# Designing a minibinder for a predicted GNAT-family N-acyltransferase

The binder covers an exposed strand near the start of the target chain, its flanking loops and a neighbouring helix. The target is a predicted GNAT-family N-acyltransferase from Bacteroidota, possibly a single domain of it.

Target sequence: MTSFCLKFIHLKSPYYKEAVAVRESLFFQNMDNSLDLINDEFELNGVHLVCLKENEVVGTGRLNIKNQTGVISQMAIKSANQKQGVGSKILMELVKYSKEKELVKIKLSARETALKFYEKHGFVVIGDLFPSKKTSIIHQQMELKIE

Starting 69-residue minibinder: QVNISEETYQELLKKTEKKIKEKGEYLKQAIEILKALRKSGEGYAFLDKDGDVIIIRSQEQAEEVLKQQ

Here is the predicted structure of the unmutated complex.
């Protein structure tokens, strides 16, 4: 398959370990115990989406739903595939799914370098900057209200 | 816009329904996703050979999925 393809994957999918590897390479490359930080309390009930190119995972994102609020996390795109629309494809599909599930809002914590990306997709900043407990990298809470 | 022939769409639907019938308890989340995404009427969501939900947006993608079934 020569174009980008989106799949919602289950935890026993052949793509799941590859998606985790993409997250590892981008979130925790300089940290001990990286697998423990990836396998947090939200992983088992998460909605996992991958973007594939030529049957290779090039990006991933996770959505968790509580009541009518969605939380997007674990967004990771391979460095070689950045700026090819992969992040937008993943984000837009998770937002579409959230709308179909009748959620009223989506929250996420964005790295400072990703603020403009999420703002382009309608997310607005809420609250102040804070360090991530997982990585100590500075983050910003953001929210998309679903109409 | 999604351009999948009616014949290809019905074949994908038939194979997805067969997998749901055979493996439904293992596919609870996937079935929930399929039900939600089919409401939209634009994206076509089906089960692939691995039980993942694939979003099909072209005849080429649909035919590739069918070949792998």
């Amino acid at each position: 398959m020569t174009s980008f393809c989106l799949k919602f994957i289950h935890l026993k999918s052949p793509y799941y370990k590859e998606a985790v590897a993409v997250r590892e390479s981008l979130f925790f490359q300089n940290m001990d115990n990286s697998l423990d930080l990836i396998n947090d309390e939200f992983e088992l009930n998460g909605v996992h989406l991958v973007c594939l190119k030529e049957n290779e995972v090039v990006g991933t994102g996770r959505l968790n739903i509580k009541n009518q609020t969605g939380v997007i996390s674990q967004m990771a795109i391979k460095s070689a595939n950045q700026k090819q629309g992969v992040g937008s494809k993943i984000l837009m599909e998770l937002v579409k799914y959230s709308k179909e599930k009748e959620l009223v809002k989506i929250k996420l914590s964005a790295r400072e370098t990703a603020l403009k990306f999420y703002e382009k997709h309608g997310f607005v900043v809420i609250g102040d900057l804070f360090p991530s407990k997982k990585t100590s990298i500075i983050h910003q809470q953001m929210e998309l209200k679903i109409e | 816009q999604v351009n999948i022939s009616e014949e290809t769409y019905q074949e994908l639907l038939k194979k997805t329904e067969k997998k749901i019938k055979e493996k439904g308890e293992y596919l609870k989340q996937a079935i929930e996703i399929l039900k939600a995404l089919r409401k939209s009427g634009e994206g076509y969501a089906f089960l692939d050979k691995d039980g993942d939900v694939i979003i099909i947006r072209s005849q080429e993608q649909a035919e590739e999925v069918l070949k792998q079934q």

All structures and binding effects here are computed, not measured. Each step modifies the working design, the best so far, and its substitutions are carried forward only where stated. Residues belong to the binder unless marked as the target's.

## Step 1

Problem: Suppose someone swaps in Gln29Arg and Ala36Leu. Is that a predicted upgrade for binding?

Solution: No, a downgrade. In the binder's first helix, Arg29 adds a hydrogen bond to the backbone of target Asn45 and Leu36 reaches target Glu100. However, Glu32 loses its salt bridge to target Lys101, which may outweigh both additions.

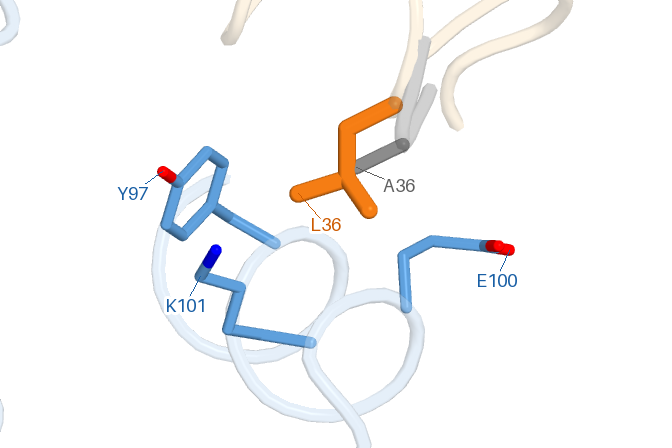
Ala36Leu is shown with the old side chain gray, the new one orange, and target Tyr97, Glu100 and Lys101 blue. Dashes in these pictures mark polar contacts in a single prediction; the discussion ignores those that don't recur across predictions.

## Step 2

Problem: Would Ile55Val with Glu60Asp strengthen the binder's modelled grip?

Solution: No, it weakens it. On the binder's second strand, Val55 keeps the backbone pairing with target Leu6 and still meets target Phe8. Neither residue at 60 makes lasting contact. The smaller valine may fill this hydrophobic patch less well.

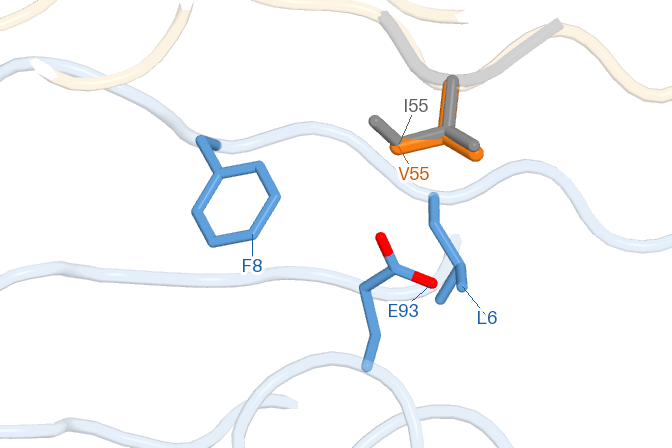
Ile55Val appears beside target Leu6, Phe8 and Glu93.

## Step 3

Problem: Are Lys39Glu and Arg57His expected to increase affinity?

Solution: No; little change is expected. Position 39 loses only a glancing contact with target Glu100. Loop position 57 gives up a salt bridge to target Glu93 but escapes the like charge of target Lys96, so those effects may cancel.

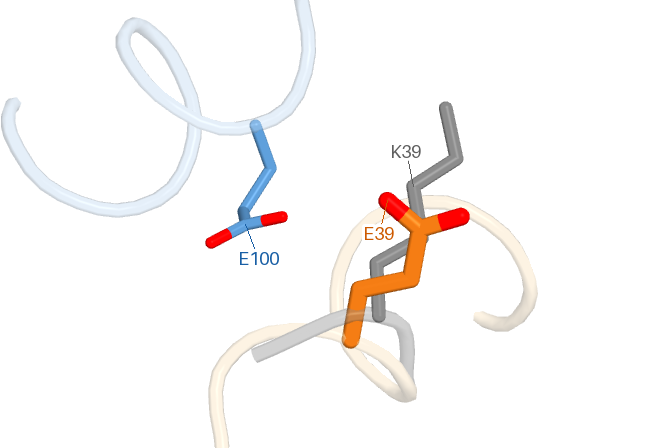
Lys39Glu appears beside target Glu100.

## Step 4

Problem: State how Gly51Arg and Ile54Leu alter the predicted interaction.

Solution: It is greatly diminished. On the second strand, Arg51 merely grazes target His10, as glycine does, and Leu54 still lies against target Cys5 and Lys7. Elsewhere, Glu22 gains a salt bridge to target Lys12 while Ala36 leaves target Lys101. These contacts do not explain so large a loss.

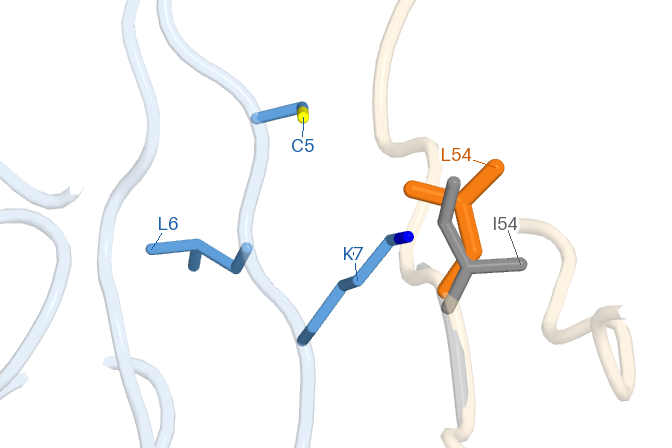
Ile54Leu is drawn with target Cys5, Leu6 and Lys7.

## Step 5

Problem: What is the likely effect of Glu32Tyr with Ser40Tyr?

Solution: No real change is predicted. Tyr32 replaces the salt bridge to target Lys101 with a hydrogen bond and packing. Tyr40, in a loop, stays against target Glu100 and adds a hydrogen bond to target Glu102. The new contacts may just offset the lost charge pair.

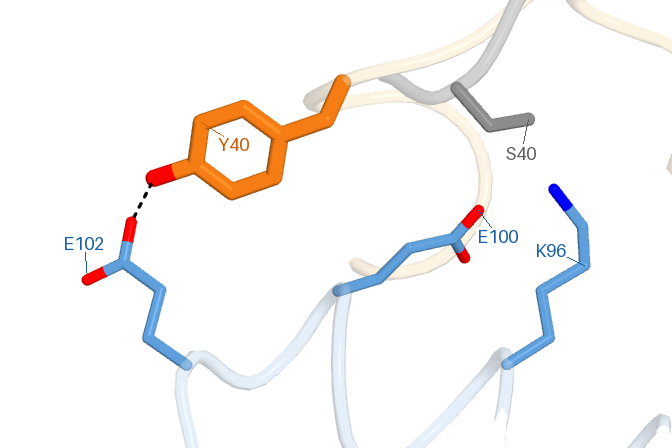
Ser40Tyr is drawn with target Lys96, Glu100 and Glu102.

## Step 6

Problem: Which direction does computed binding move with Leu37Lys and Asp52Asn?

Solution: It stays about flat. Lys37 leaves target Tyr97 but still touches target Phe8 and forms salt bridges with target Glu93 and Glu100. These may compensate for Asn52, which loses the hydrogen bonds to target His10 while keeping that to target Ser13.

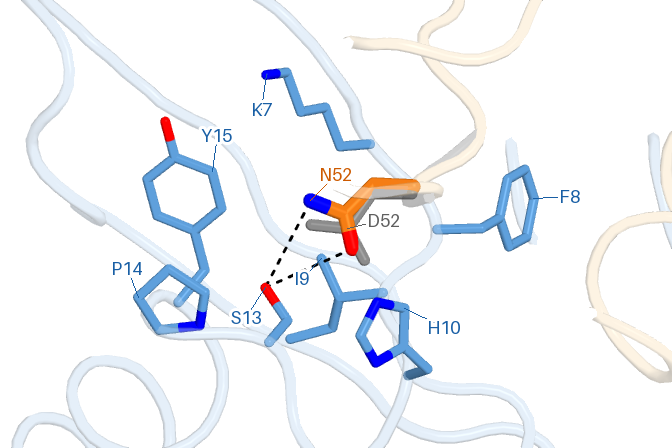
Asp52Asn appears with target Lys7, Ile9, His10 and Ser13.

## Step 7

Problem: Suppose Leu37Arg and Asp50Glu go in. Is that a predicted upgrade?

Solution: No, a downgrade. Arg37 pairs with target Glu93, but abandons target Phe8 and Tyr97 and approaches positively charged target Lys96. Glu50 preserves its loop's contacts, so lost aromatic packing and repulsion at 37 are plausible causes.

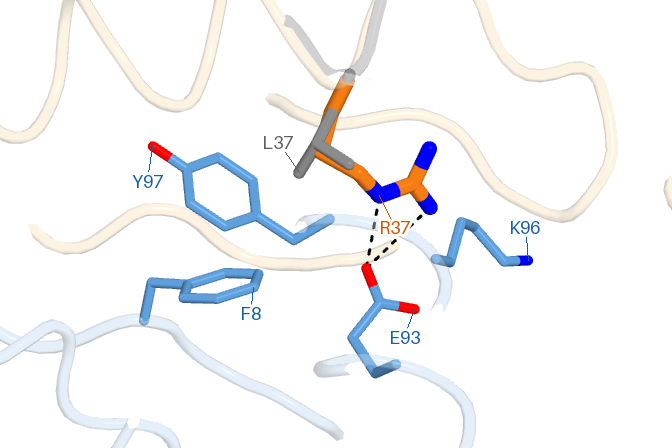
Leu37Arg appears with target Phe8, Glu93, Lys96 and Tyr97.

## Step 8

Problem: Would Ser40Asn with Asp52Ile strengthen the modelled grip?

Solution: No, it weakens it sharply. The variant cannot be placed reliably, so its contacts are unknown. Isoleucine cannot make aspartate's side-chain hydrogen bonds to target His10 and Ser13, which may contribute.

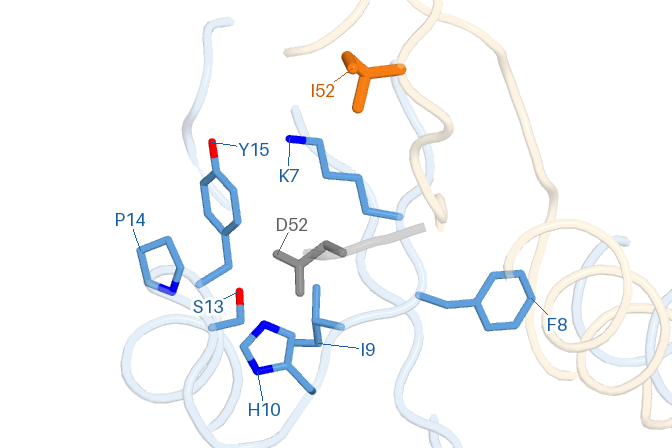
Asp52Ile is laid onto the earlier design's pose, beside target Ile9, His10 and Ser13.

## Step 9

Problem: Are Ala36Val and Arg57Gln expected to increase affinity?

Solution: Yes, an increase is expected, and both join the working design. Val36 keeps target Tyr97 and Lys101 and reaches target Glu100, while the Glu32 salt bridge lost in step 1 survives. Gln57 sheds both the attraction to target Glu93 and the repulsion from target Lys96. Elsewhere, Tyr26 settles against target Lys12. Valine may fit more snugly, though neither substitution is tested alone.

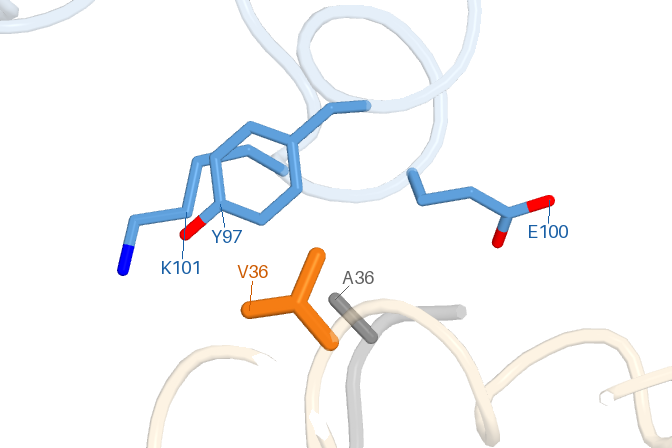
Ala36Val is drawn with target Tyr97, Glu100 and Lys101.

## Step 10

Problem: State how Gln29Ser and Val53His alter the predicted interaction.

Solution: It is greatly diminished, and no trustworthy bound arrangement emerges. In the working design, Gln29 hydrogen-bonds to the backbone of target Gly46, and Val53 pairs its backbone with target Phe8. Serine may fall short, or bulky histidine may disturb the strand pairing.

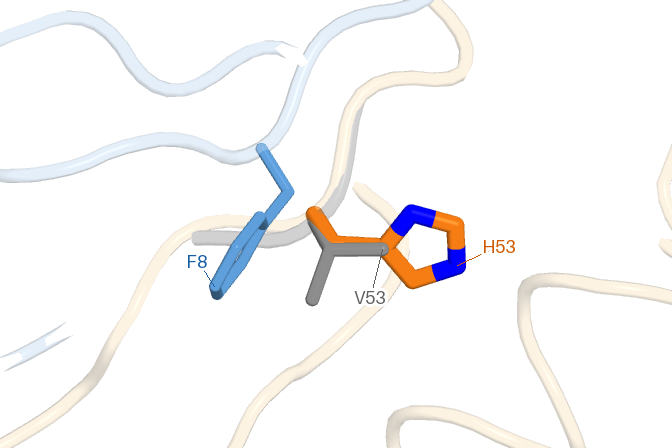
Val53His appears beside target Phe8.

## Step 11

Problem: What is the likely effect of Val36Ser with Lys39Ala?

Solution: A large loss in binding is predicted. Ser36 retains only target Tyr97, and Ala39 loses faint contacts with target Glu100 and Glu102. Small, polar serine probably covers the target helix less well than valine.

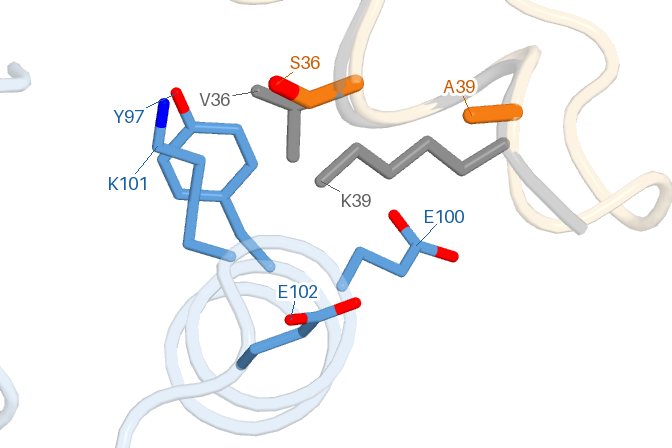
Val36Ser and Lys39Ala appear with target Tyr97, Glu100, Lys101 and Glu102.

## Step 12

Problem: Which direction does computed binding move with Val36Ala and Lys39Asn?

Solution: Downward. Ala36 no longer reaches target Glu100, which Asn39 only brushes, and Tyr26 leaves target Lys12. With Gln57 still present, this suggests that valine contributes in step 9, although the substitution at 39 clouds the comparison.

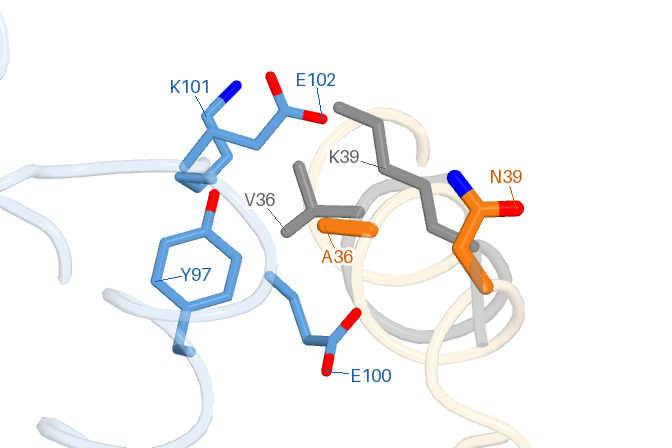
Val36Ala and Lys39Asn appear with target Tyr97, Glu100, Lys101 and Glu102.

## Step 13

Problem: Suppose someone introduces Lys39Val and Asp50Thr. Is that a predicted upgrade?

Solution: No, a downgrade. Thr50 keeps its backbone hydrogen bond to target His10 and rests on target Pro14, while Val39 loses only marginal contacts. The contacts explain little; valine's low helix preference might matter at this position.

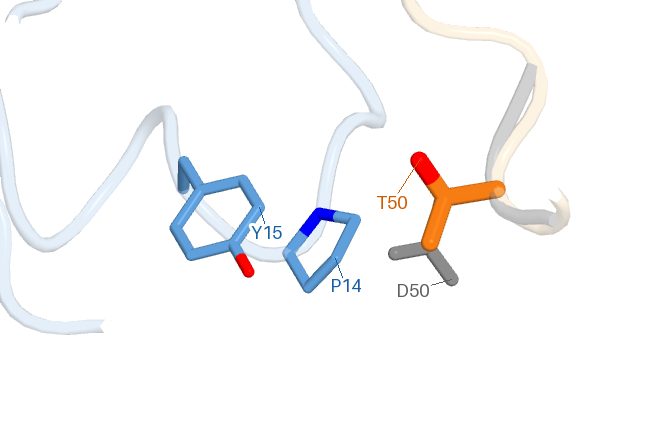
Asp50Thr is drawn with target Pro14 and Tyr15.

## Step 14

Problem: Would Tyr26Glu with Ile54Val strengthen the modelled grip?

Solution: Yes, it strengthens it, and both join the working design. Glu26, in the first helix, loses tyrosine's contact with target Lys12, and Val54 keeps target Lys7 but releases target Cys5. Contacts therefore do not explain the gain. Valine, like isoleucine but unlike the leucine of step 4, is β-branched and may suit the strand.

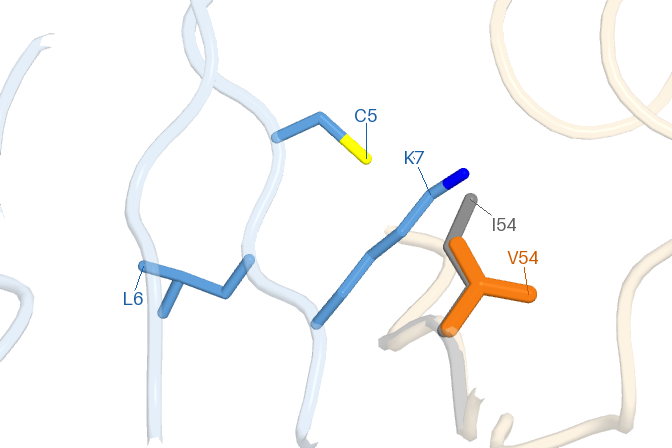
Ile54Val is drawn with target Cys5, Leu6 and Lys7.

## Step 15

Problem: Are Gln29Gly and Asp52Ser expected to increase affinity?

Solution: No; a decrease is expected. Gly29 loses the hydrogen bond to target Gly46. Ser52 still touches target Ile9 but no longer bonds to target His10 or Ser13. Asp50 picks up target Ser13, apparently without making up the difference.

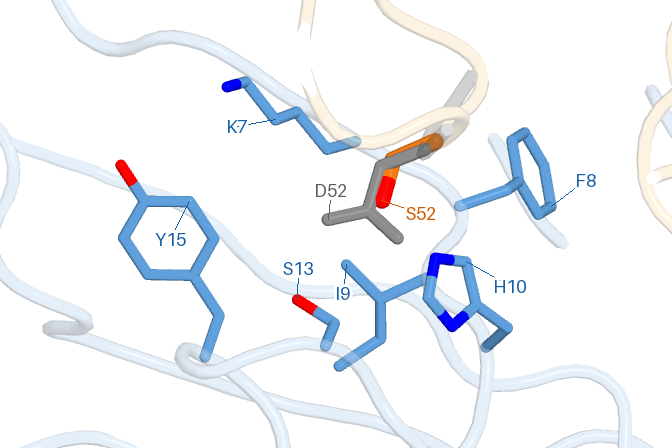
Asp52Ser appears with target Ile9, His10 and Ser13.

## Step 16

Problem: State how Lys39Glu and Asp48Glu alter the predicted interaction.

Solution: It is greatly diminished. In this working design, Lys39 bonds to the backbone of target Glu100 and forms a salt bridge with target Glu102; Glu39 does neither. The charge reversal may thus cost more than in step 3, where lysine is scarcely engaged. On the first strand, Glu48 keeps the salt bridge to target Lys7, though its extra length could also matter.

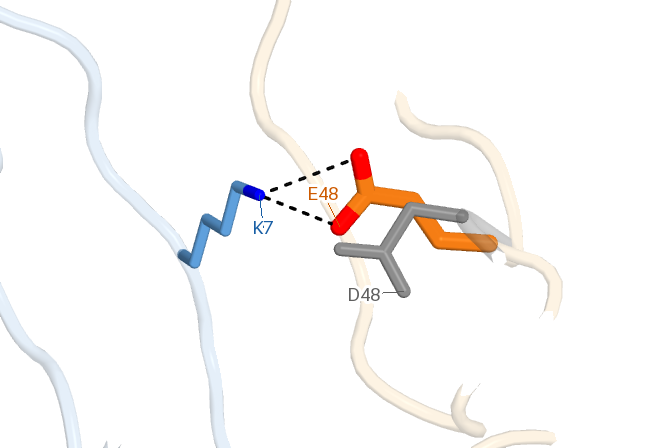
Asp48Glu appears beside target Lys7.

## Step 17

Problem: What is the likely effect of Gln61Lys with Gln68Leu?

Solution: A large loss in binding is predicted. In the second helix, Lys61 trades a hydrogen bond to the backbone of target Phe4 for a light touch on target Ser3. Leu68 loses only a faint contact with target Asn55, making the missing hydrogen bond the likelier cause.

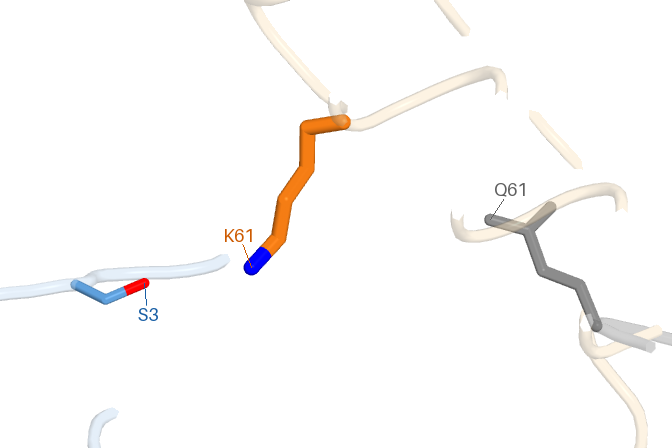
Gln61Lys appears beside target Ser3, with the old binder laid onto the new pose.

## What this target wants from a binder

The best design carries Tyr26Glu, Ala36Val, Ile54Val and Arg57Gln, and is predicted to bind far better than the starting design.

Final sequence: QVNISEETYQELLKKTEKKIKEKGEELKQAIEILKVLRKSGEGYAFLDKDGDVVIIQSQEQAEEVLKQQ

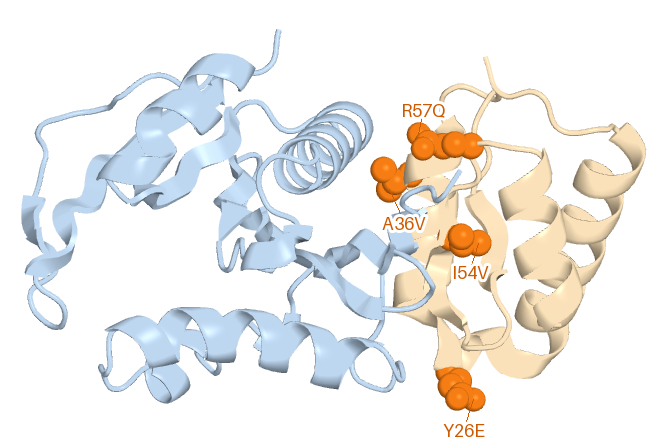
The final complex shows the target in pale blue, the binder in pale orange and the side chains that differ from the start as orange spheres.

The predictions favor a binder strand paired with target Leu6 and Phe8, carrying β-branched Val53, Val54 and Ile55. Alongside it, hydrophobic Ile33 and Leu37 cover target Phe8 and Tyr97, and a medium-sized Val36 fits against the target helix.

Around this core, they favor polar partners: Asp52 for target His10 and Ser13, Asp48 for target Lys7, Glu32 for target Lys101, Lys39 for target Glu102, and Gln29 and Gln61 for the target backbone.

Because substitutions come in pairs, individual preferences remain inferences. The predictions nonetheless argue against serine or leucine at 36, arginine at 37, histidine at 53 and leucine at 54, and against giving up the hydrogen bonding at 52 or 61 or reversing the charge of an engaged Lys39.